Minibinder designs against a bacterial HU family DNA-binding protein

Target, HU family DNA-binding protein: MQKTDLIKQVAKAAEMSQADAAKAVNALIEVVTEALKNGEKVTITGFGTFEVRESAARTGTNPRTKEKITIAARKRPTFSPGSQLRDAVSGKSE
Starting binder, 90 residues: SEEMRRYRIKLLVANILLTVASVILNAVKKGKRKLSRDELRALKRSIRTAIRRARELARKLRNGSPRERKIGRGAARAAAALERVLEELS

A model of the two together, with the target as the first chain:
Amino acid sequence: MQKTDLIKQVAKAAEMSQADAAKAVNALIEVVTEALKNGEKVTITGFGTFEVRESAARTGTNPRTKEKITIAARKRPTFSPGSQLRDAVSGKSE
Amino acid sequence: SEEMRRYRIKLLVANILLTVASVILNAVKKGKRKLSRDELRALKRSIRTAIRRARELARKLRNGSPRERKIGRGAARAAAALERVLEELS
Repeated sequence: MQKTDLIKQVAKAAEMSQADAAKAVNALIEVVTEALKNGEKVTITGFGTFEVRESAARTGTNPRTKEKITIAARKRPTFSPGSQLRDAVSGKSE
Repeated sequence: SEEMRRYRIKLLVANILLTVASVILNAVKKGKRKLSRDELRALKRSIRTAIRRARELARKLRNGSPRERKIGRGAARAAAALERVLEELS
């Protein structure tokens, strides 16, 4: 499913225009992206939470050269599903 | 049922729009984002539309089954929260 199809399905399911659905989908992506850039979490009730998880910097070894290298700290955007989404996927909801 | 699925999706869309509006409001209040006049008008318009739809859903489901009433109460809460966001933007 690509973004255009997602927008059409949202519009159909929520009984809204495709233009309004596109605005909502685009706004969600932009808002989540910007919030995560600032280290903030975004929770959507009934769905889940977007957040950034960090790994600390550490020392590694270049397998080709055997030289010590620094593996930089990294920030990874993650999605943590809420109970309603988890239950729907497992088949426990209606 | 397909009807219950549509109600749940409408509530989810209301909660998505509430989340979007709340994040924007908080960013503006913290000085991390500045909205142009056109952006503010568009945001307020989107919030008002979301409030109207959420209130309509709440009204429709007020006297339904226990599951429908739960969705209706969620829609009423989303509408109230959206109203507070709109007020703070005004």

HU proteins are small bacterial proteins that bind and bend DNA. The site on this one combines helices, strands and loops. Its helices offer a mostly small, greasy surface (A13, A14, A24, A27, L28, V31) edged with charge at D20 and K23. Strand residues V42, T43, I44 and F47 lie alongside, and the loops add E15, M16, E40 and T45. The binder met this surface mainly with its first helix. There I9, V13, I16, V20, V23 and I24 supplied hydrophobic packing, T19 hydrogen-bonded to the target backbone at T43, and K10 and K30 paired with the target's E15 and E40. From the second helix, R53 packed on the target's M16. Nothing here was tested at the bench: the structures and the effects on binding are all a model's predictions.

1. The first design carried the mutation R6->L, near the start of helix 1. In the parent sequence, here the starting binder, R6 made only light contact with the target's A13 and E15. For binding to the target, R6->L was predicted to be harmful. The model did not settle on a reliable placement for the variant, so no new contacts can be read. Leucine gives up a positive charge close to the target's acidic E15, which may be part of the cost. The parent sequence was kept.

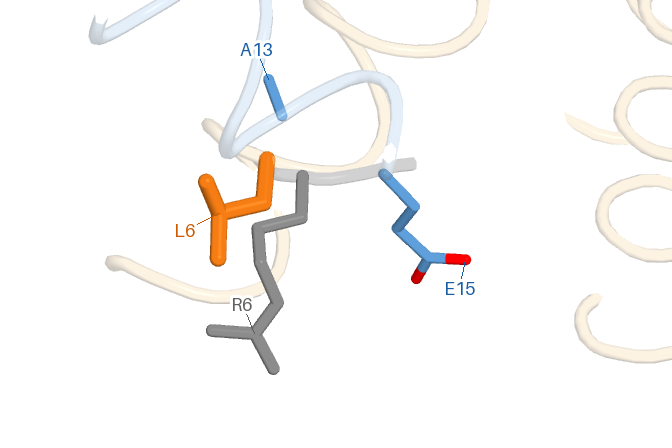
Close-up of the binder mutation R6->L with target residues A13 and E15; the old side chain is gray, the new one orange and the target blue. Here and below, any dashes link polar atoms that lie close in one sampled model; the text goes by what most predictions agree on, which may be fewer bonds.

2. This design combined V20->K and K30->E, both on helix 1. V20 packed against the target's A27 and L28, while K30 formed a salt bridge with the target's E40. Note re V20->K with K30->E: the pair was predicted to weaken affinity for the target severely. Again the binding pose was unreliable. A charged lysine suits a greasy patch poorly, and a glutamate facing E40 would put like charges together. Either could have contributed, and the pair does not separate them. The parent sequence stayed as it was.

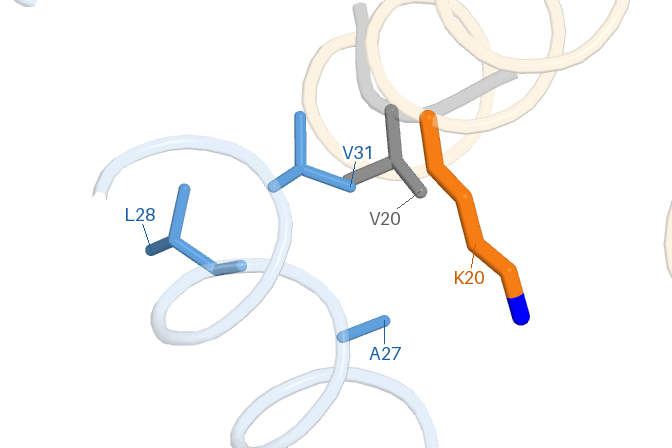
Close-up of the binder mutation V20->K with target residues A27, L28 and V31.

3. Here N15->T and T19->L were made together. N15 packed on the target's T45, and T19 hydrogen-bonded to the backbone of T43 while packing on I44. The N15->T, T19->L form of the binder was predicted to grip the target far less tightly. No trustworthy new contacts emerged. Leucine cannot make the hydrogen bond that threonine's side chain made, a plausible reason, though the share due to N15->T is unknown. The parent sequence was retained.

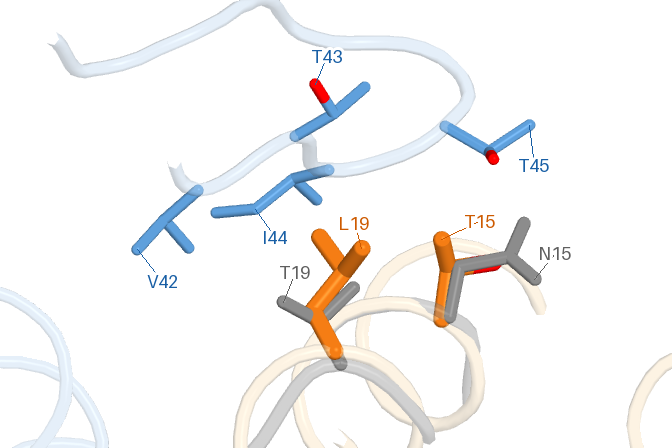
Close-up of the binder mutations T19->L and N15->T, laid onto the earlier design's pose, with target residues V42, T43, I44 and T45.

4. This design changed position 19 alone, T19->I, replacing the same threonine with its hydrogen bond to T43 and its packing on I44. If the binder is given T19->I, it will likely bind the target much worse. The model could not place the variant with confidence. Isoleucine is greasy enough to pack but has no hydroxyl, so the lost hydrogen bond is the likeliest explanation. The mutation was not carried forward.

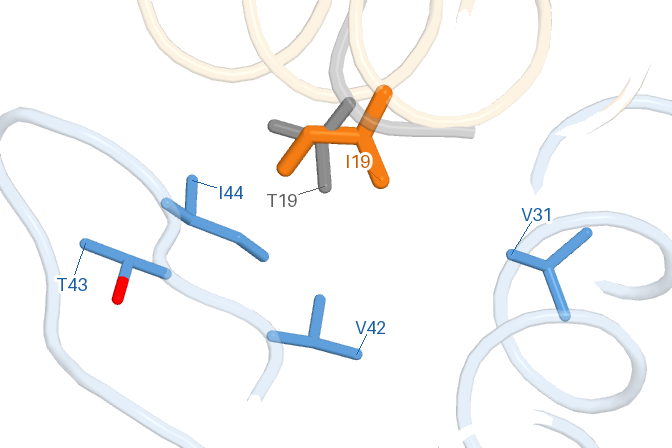
Close-up of the binder mutation T19->I with target residues V31, V42, T43 and I44.

5. Two mutations came together, K32->R in the loop after helix 1 and S46->D on helix 2. K32 only grazed the target's E40, and S46 had no steady contact with the target. From what the model says, K32->R with S46->D likely enhances binding. R32 packed on the target's N38 and formed a salt bridge with E40, and D46 formed another with K23. Two new pairings of opposite charge probably account for the gain, although their separate shares cannot be told. Both mutations were carried into the new parent sequence.

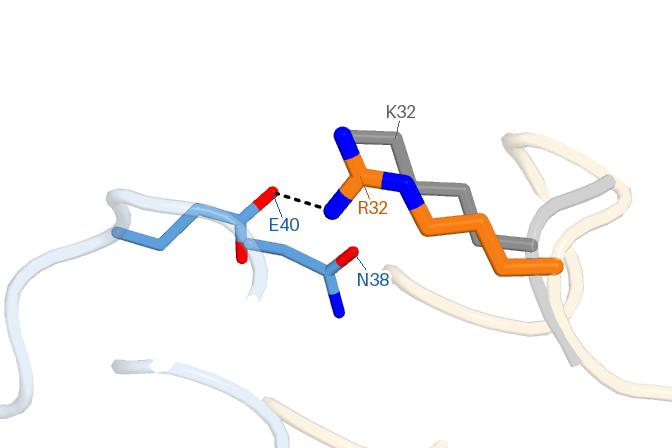
Close-up of the binder mutation K32->R with target residues N38 and E40.

6. The next mutation was R53->M on helix 2. In the new parent sequence, R53 packed on the target's M16 and formed a salt bridge with D20. For binding to the target, R53->M was predicted to be strongly harmful. The variant had no dependable pose. Methionine could still offer hydrophobic contact to M16 but cannot pair with the acidic D20, so the missing charge is the probable reason. R53 stayed.

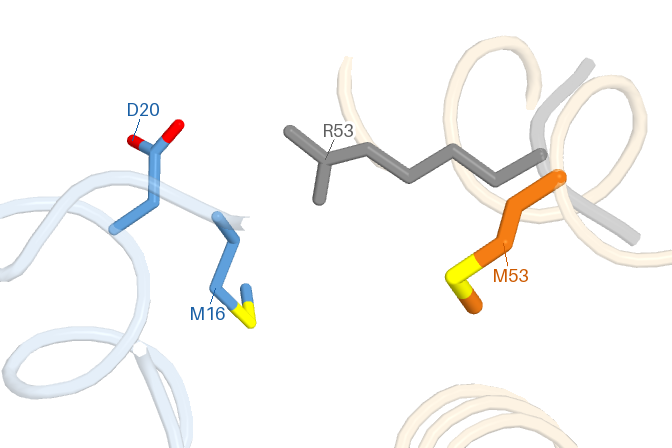
Close-up of the binder mutation R53->M with target residues M16 and D20.

7. Position 19 changed again, this time T19->P. The threonine still held its hydrogen bond to the T43 backbone and its packing on I44. Note re T19->P: it was predicted to weaken affinity for the target severely. The model gave no reliable interface. Proline lacks the hydroxyl, and it also tends to disrupt a helix when placed in its middle, so both effects may have counted. The parent sequence was unchanged.

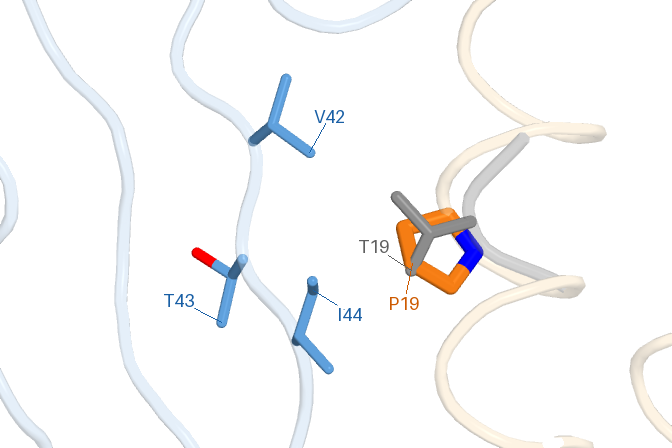
Close-up of the binder mutation T19->P with target residues V42, T43 and I44.

8. This design carried R6->E, which reversed the charge at a position that made only slight contact with the target's A13. The R6->E form of the binder was predicted to grip the target far less tightly. Its placement was too uncertain to give new contacts. With the target's E15 nearby, a negative side chain is likely to be repelled where a positive one was welcome. R6 was kept.

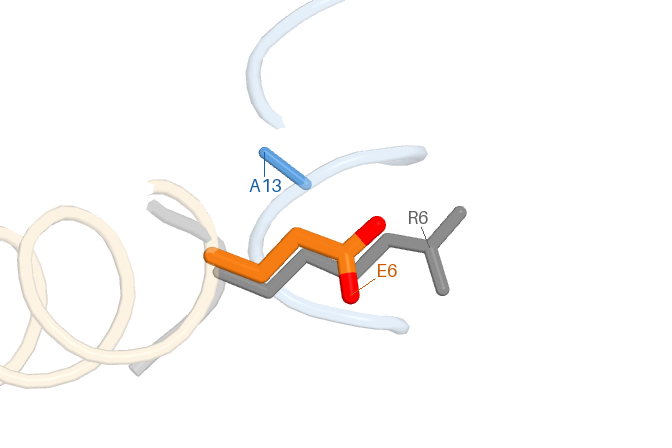
Close-up of the binder mutation R6->E with target residue A13.

9. The mutation I9->G removed a hydrophobic side chain from helix 1, one that had packed on the target's A13. If the binder is given I9->G, it will likely bind the target worse. G9 made no steady contact, though V13 now packed on the target's A14. That did not make up the difference, probably because glycine leaves no side chain to cover A13. The parent sequence kept I9.

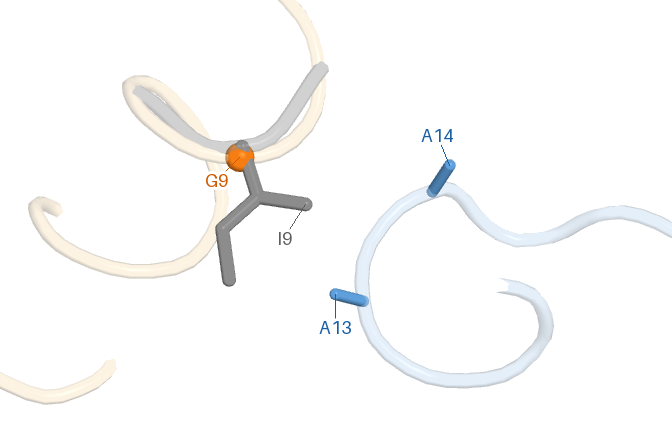
Close-up of the binder mutation I9->G with target residues A13 and A14.

10. One residue along, K10->G replaced a lysine that packed on the target's A14 and E15 and formed a salt bridge with E15. From what the model says, K10->G likely diminishes binding, and by a large margin. G10 had no steady contact with the target, while V13 again picked up A14. Loss of the positive charge opposite E15, along with the side chain's packing, is the likely cause. K10 remained.

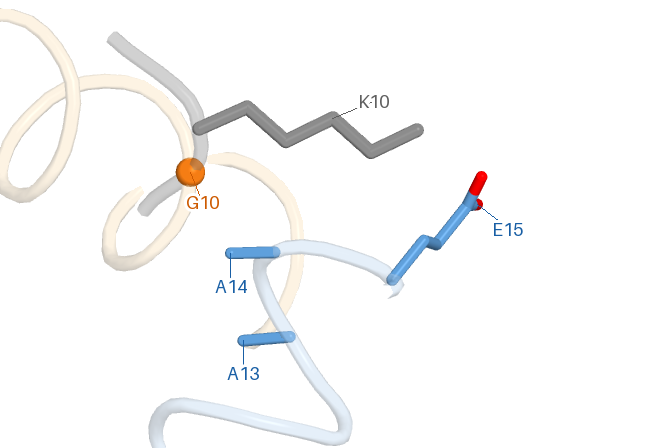
Close-up of the binder mutation K10->G with target residues A13, A14 and E15.

11. This design tried T19->V. Valine is close to threonine in size and shape, but it lacks the hydroxyl behind the hydrogen bond to T43. For binding to the target, T19->V was predicted to be strongly harmful. V19 kept only faint contact with the target's V42 and T43, and N15 and R32 lost their packing on T45 and N38. Because size barely changed, the result points to the lost hydrogen bond. T19 was retained.

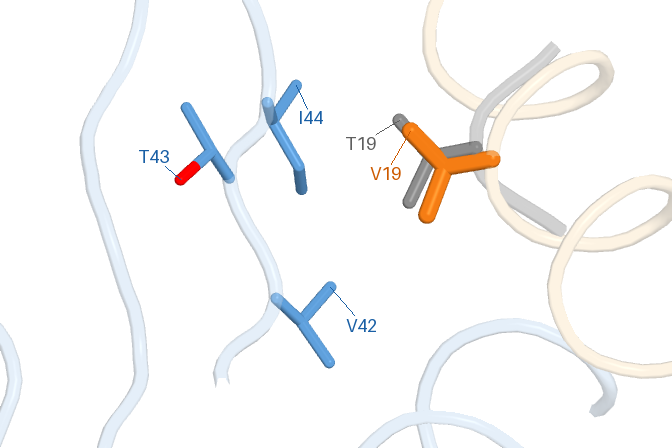
Close-up of the binder mutation T19->V with target residues V42, T43 and I44.

12. R32->K and D46->I were made together. R32 packed on the target's N38 and paired with E40, and D46 paired with K23. Note re R32->K with D46->I: the pair was predicted to weaken affinity for the target. K32 was left with a slight touch on E40, and I46 had no steady contact. L12 gained packing on F47 and V13 on A14, but K10 lost its packing on A14 and V20 on A27. The loss of two salt bridges is a reasonable explanation, with the two mutations' shares unresolved. The parent sequence kept R32 and D46.

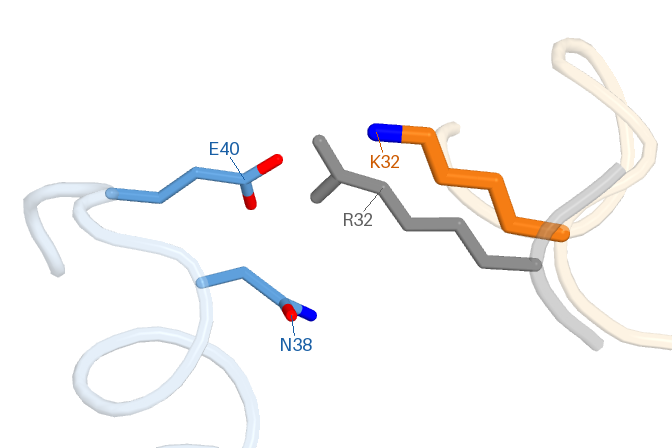
Close-up of the binder mutation R32->K with target residues N38 and E40.

13. The mutation L17->E put a charged residue on helix 1 in place of a leucine that packed on the target's A24. The L17->E form of the binder was predicted to grip the target more tightly. E17 made only marginal contact with the target's M16 and the packing on A24 was gone, so the contacts do not explain the gain. The mutation was carried forward into the parent sequence.

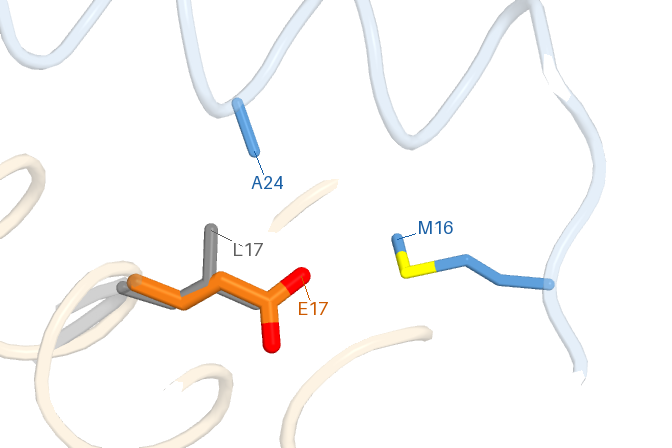
Close-up of the binder mutation L17->E with target residues M16 and A24.

14. This design paired R6->Y with V20->W. R6 lightly touched the target's A13 and E15, and V20 packed on A27, L28 and V31. If the binder is given R6->Y and V20->W, it will likely bind the target much worse. No dependable pose was found. Tryptophan is far bulkier than valine and may not fit where V20 sat, while tyrosine drops the charge near E15. The two effects cannot be separated. Neither mutation was kept.

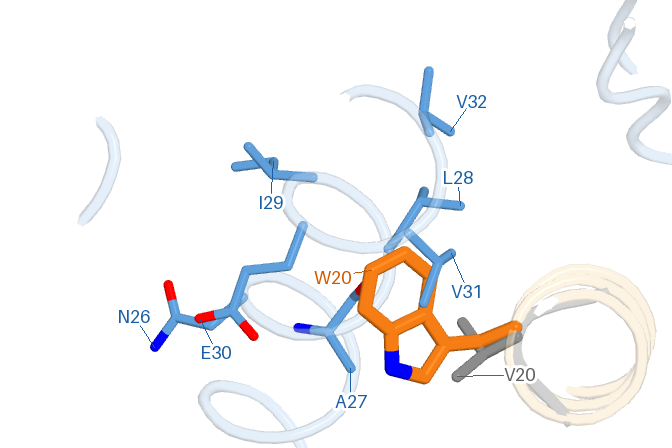
Close-up of the binder mutation V20->W, laid onto the earlier design's pose, with target residues N26, A27, L28, I29, E30, V31 and V32.

15. R5->F was made near the start of helix 1, where R5 had no steady contact with the target. From what the model says, R5->F likely enhances binding. F5 came just within reach of the target's A13. A hydrophobic ring beside an alanine is favorable, but so slight a contact may not be the whole explanation. R5->F joined the parent sequence.

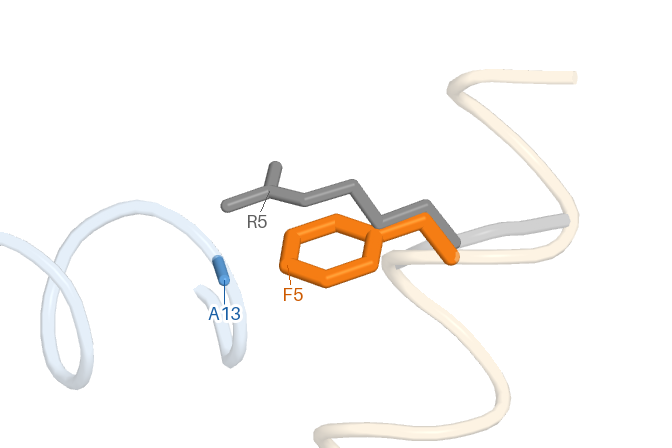
Close-up of the binder mutation R5->F with target residue A13.

16. K10->L on helix 1 was combined with R67->Q on helix 3. K10 packed on the target's A14 and E15 and paired with E15, while R67 packed on E94 and hydrogen-bonded to its backbone. For binding to the target, K10->L with R67->Q was predicted to be strongly harmful. L10 still packed on A14 but lost E15, and Q67 scarcely met E94. R6, V13 and V20 also lost packing on A13, M16 and V31. Both mutations removed a positive charge near an acidic target residue, a likely reason, though their shares are unknown. The parent sequence stood.

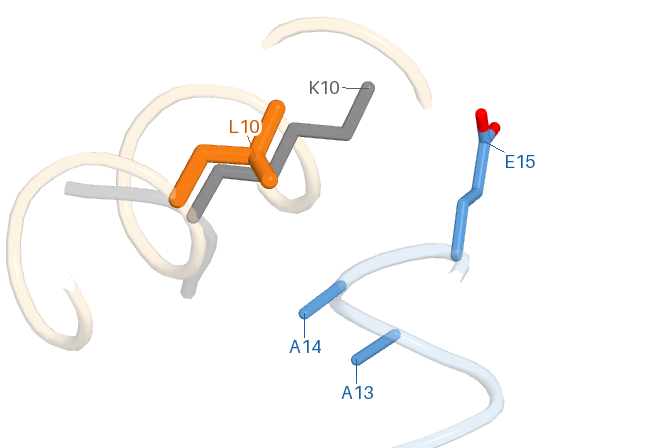
Close-up of the binder mutation K10->L with target residues A13, A14 and E15.

The best design overall was therefore the starting binder with K32->R, S46->D, L17->E and R5->F, predicted to bind far better than the start.

Best design: SEEMFRYRIKLLVANIELTVASVILNAVKKGRRKLSRDELRALKRDIRTAIRRARELARKLRNGSPRERKIGRGAARAAAALERVLEELS

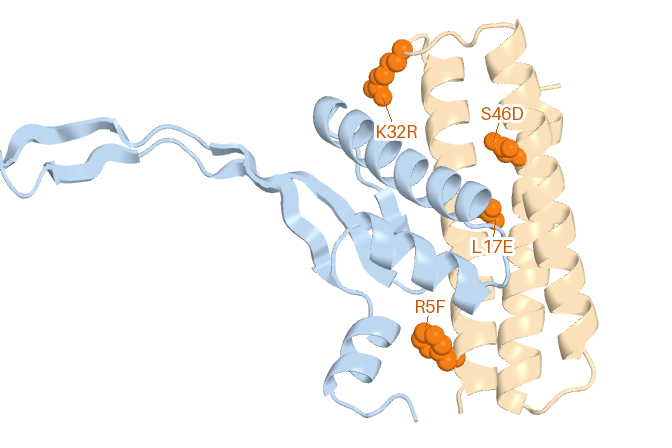
The whole final complex, with the target in pale blue, the binder in pale orange and the side chains that differ from the start as orange spheres.

What this target wants, as far as the predictions go, is a helix with a greasy face, one well-placed hydroxyl and charges matched around the rim. The clearest requirement is threonine at position 19, bonded to the T43 backbone: valine, isoleucine and proline each failed badly alone, and leucine failed alongside N15->T. Greasy side chains are favored along the same helix. I9 should not be cut back to glycine, and V20 is best left as a mid-sized hydrophobic residue, though lysine and tryptophan there were tried only with other mutations. I16, V23 and I24 pack on L28, I44, V31 and V42 and were never varied.

Around the rim, the predictions favor positive side chains facing the target's acids: K10 toward E15, R53 toward D20, and R32 and K30 toward E40. R6 is also best left positive, since both leucine and glutamate hurt there. D46 suits the basic K23, but it was gained and lost only together with changes at position 32, so its own worth is unsettled. The same doubt covers K30 and R67, which were changed only in pairs. E17 and F5 each helped alone, for reasons the contacts only partly show or do not show at all. The things to avoid are removing the hydroxyl at 19, stripping or reversing charge beside E15 and D20, and trimming the side chains that cover A13 and A14.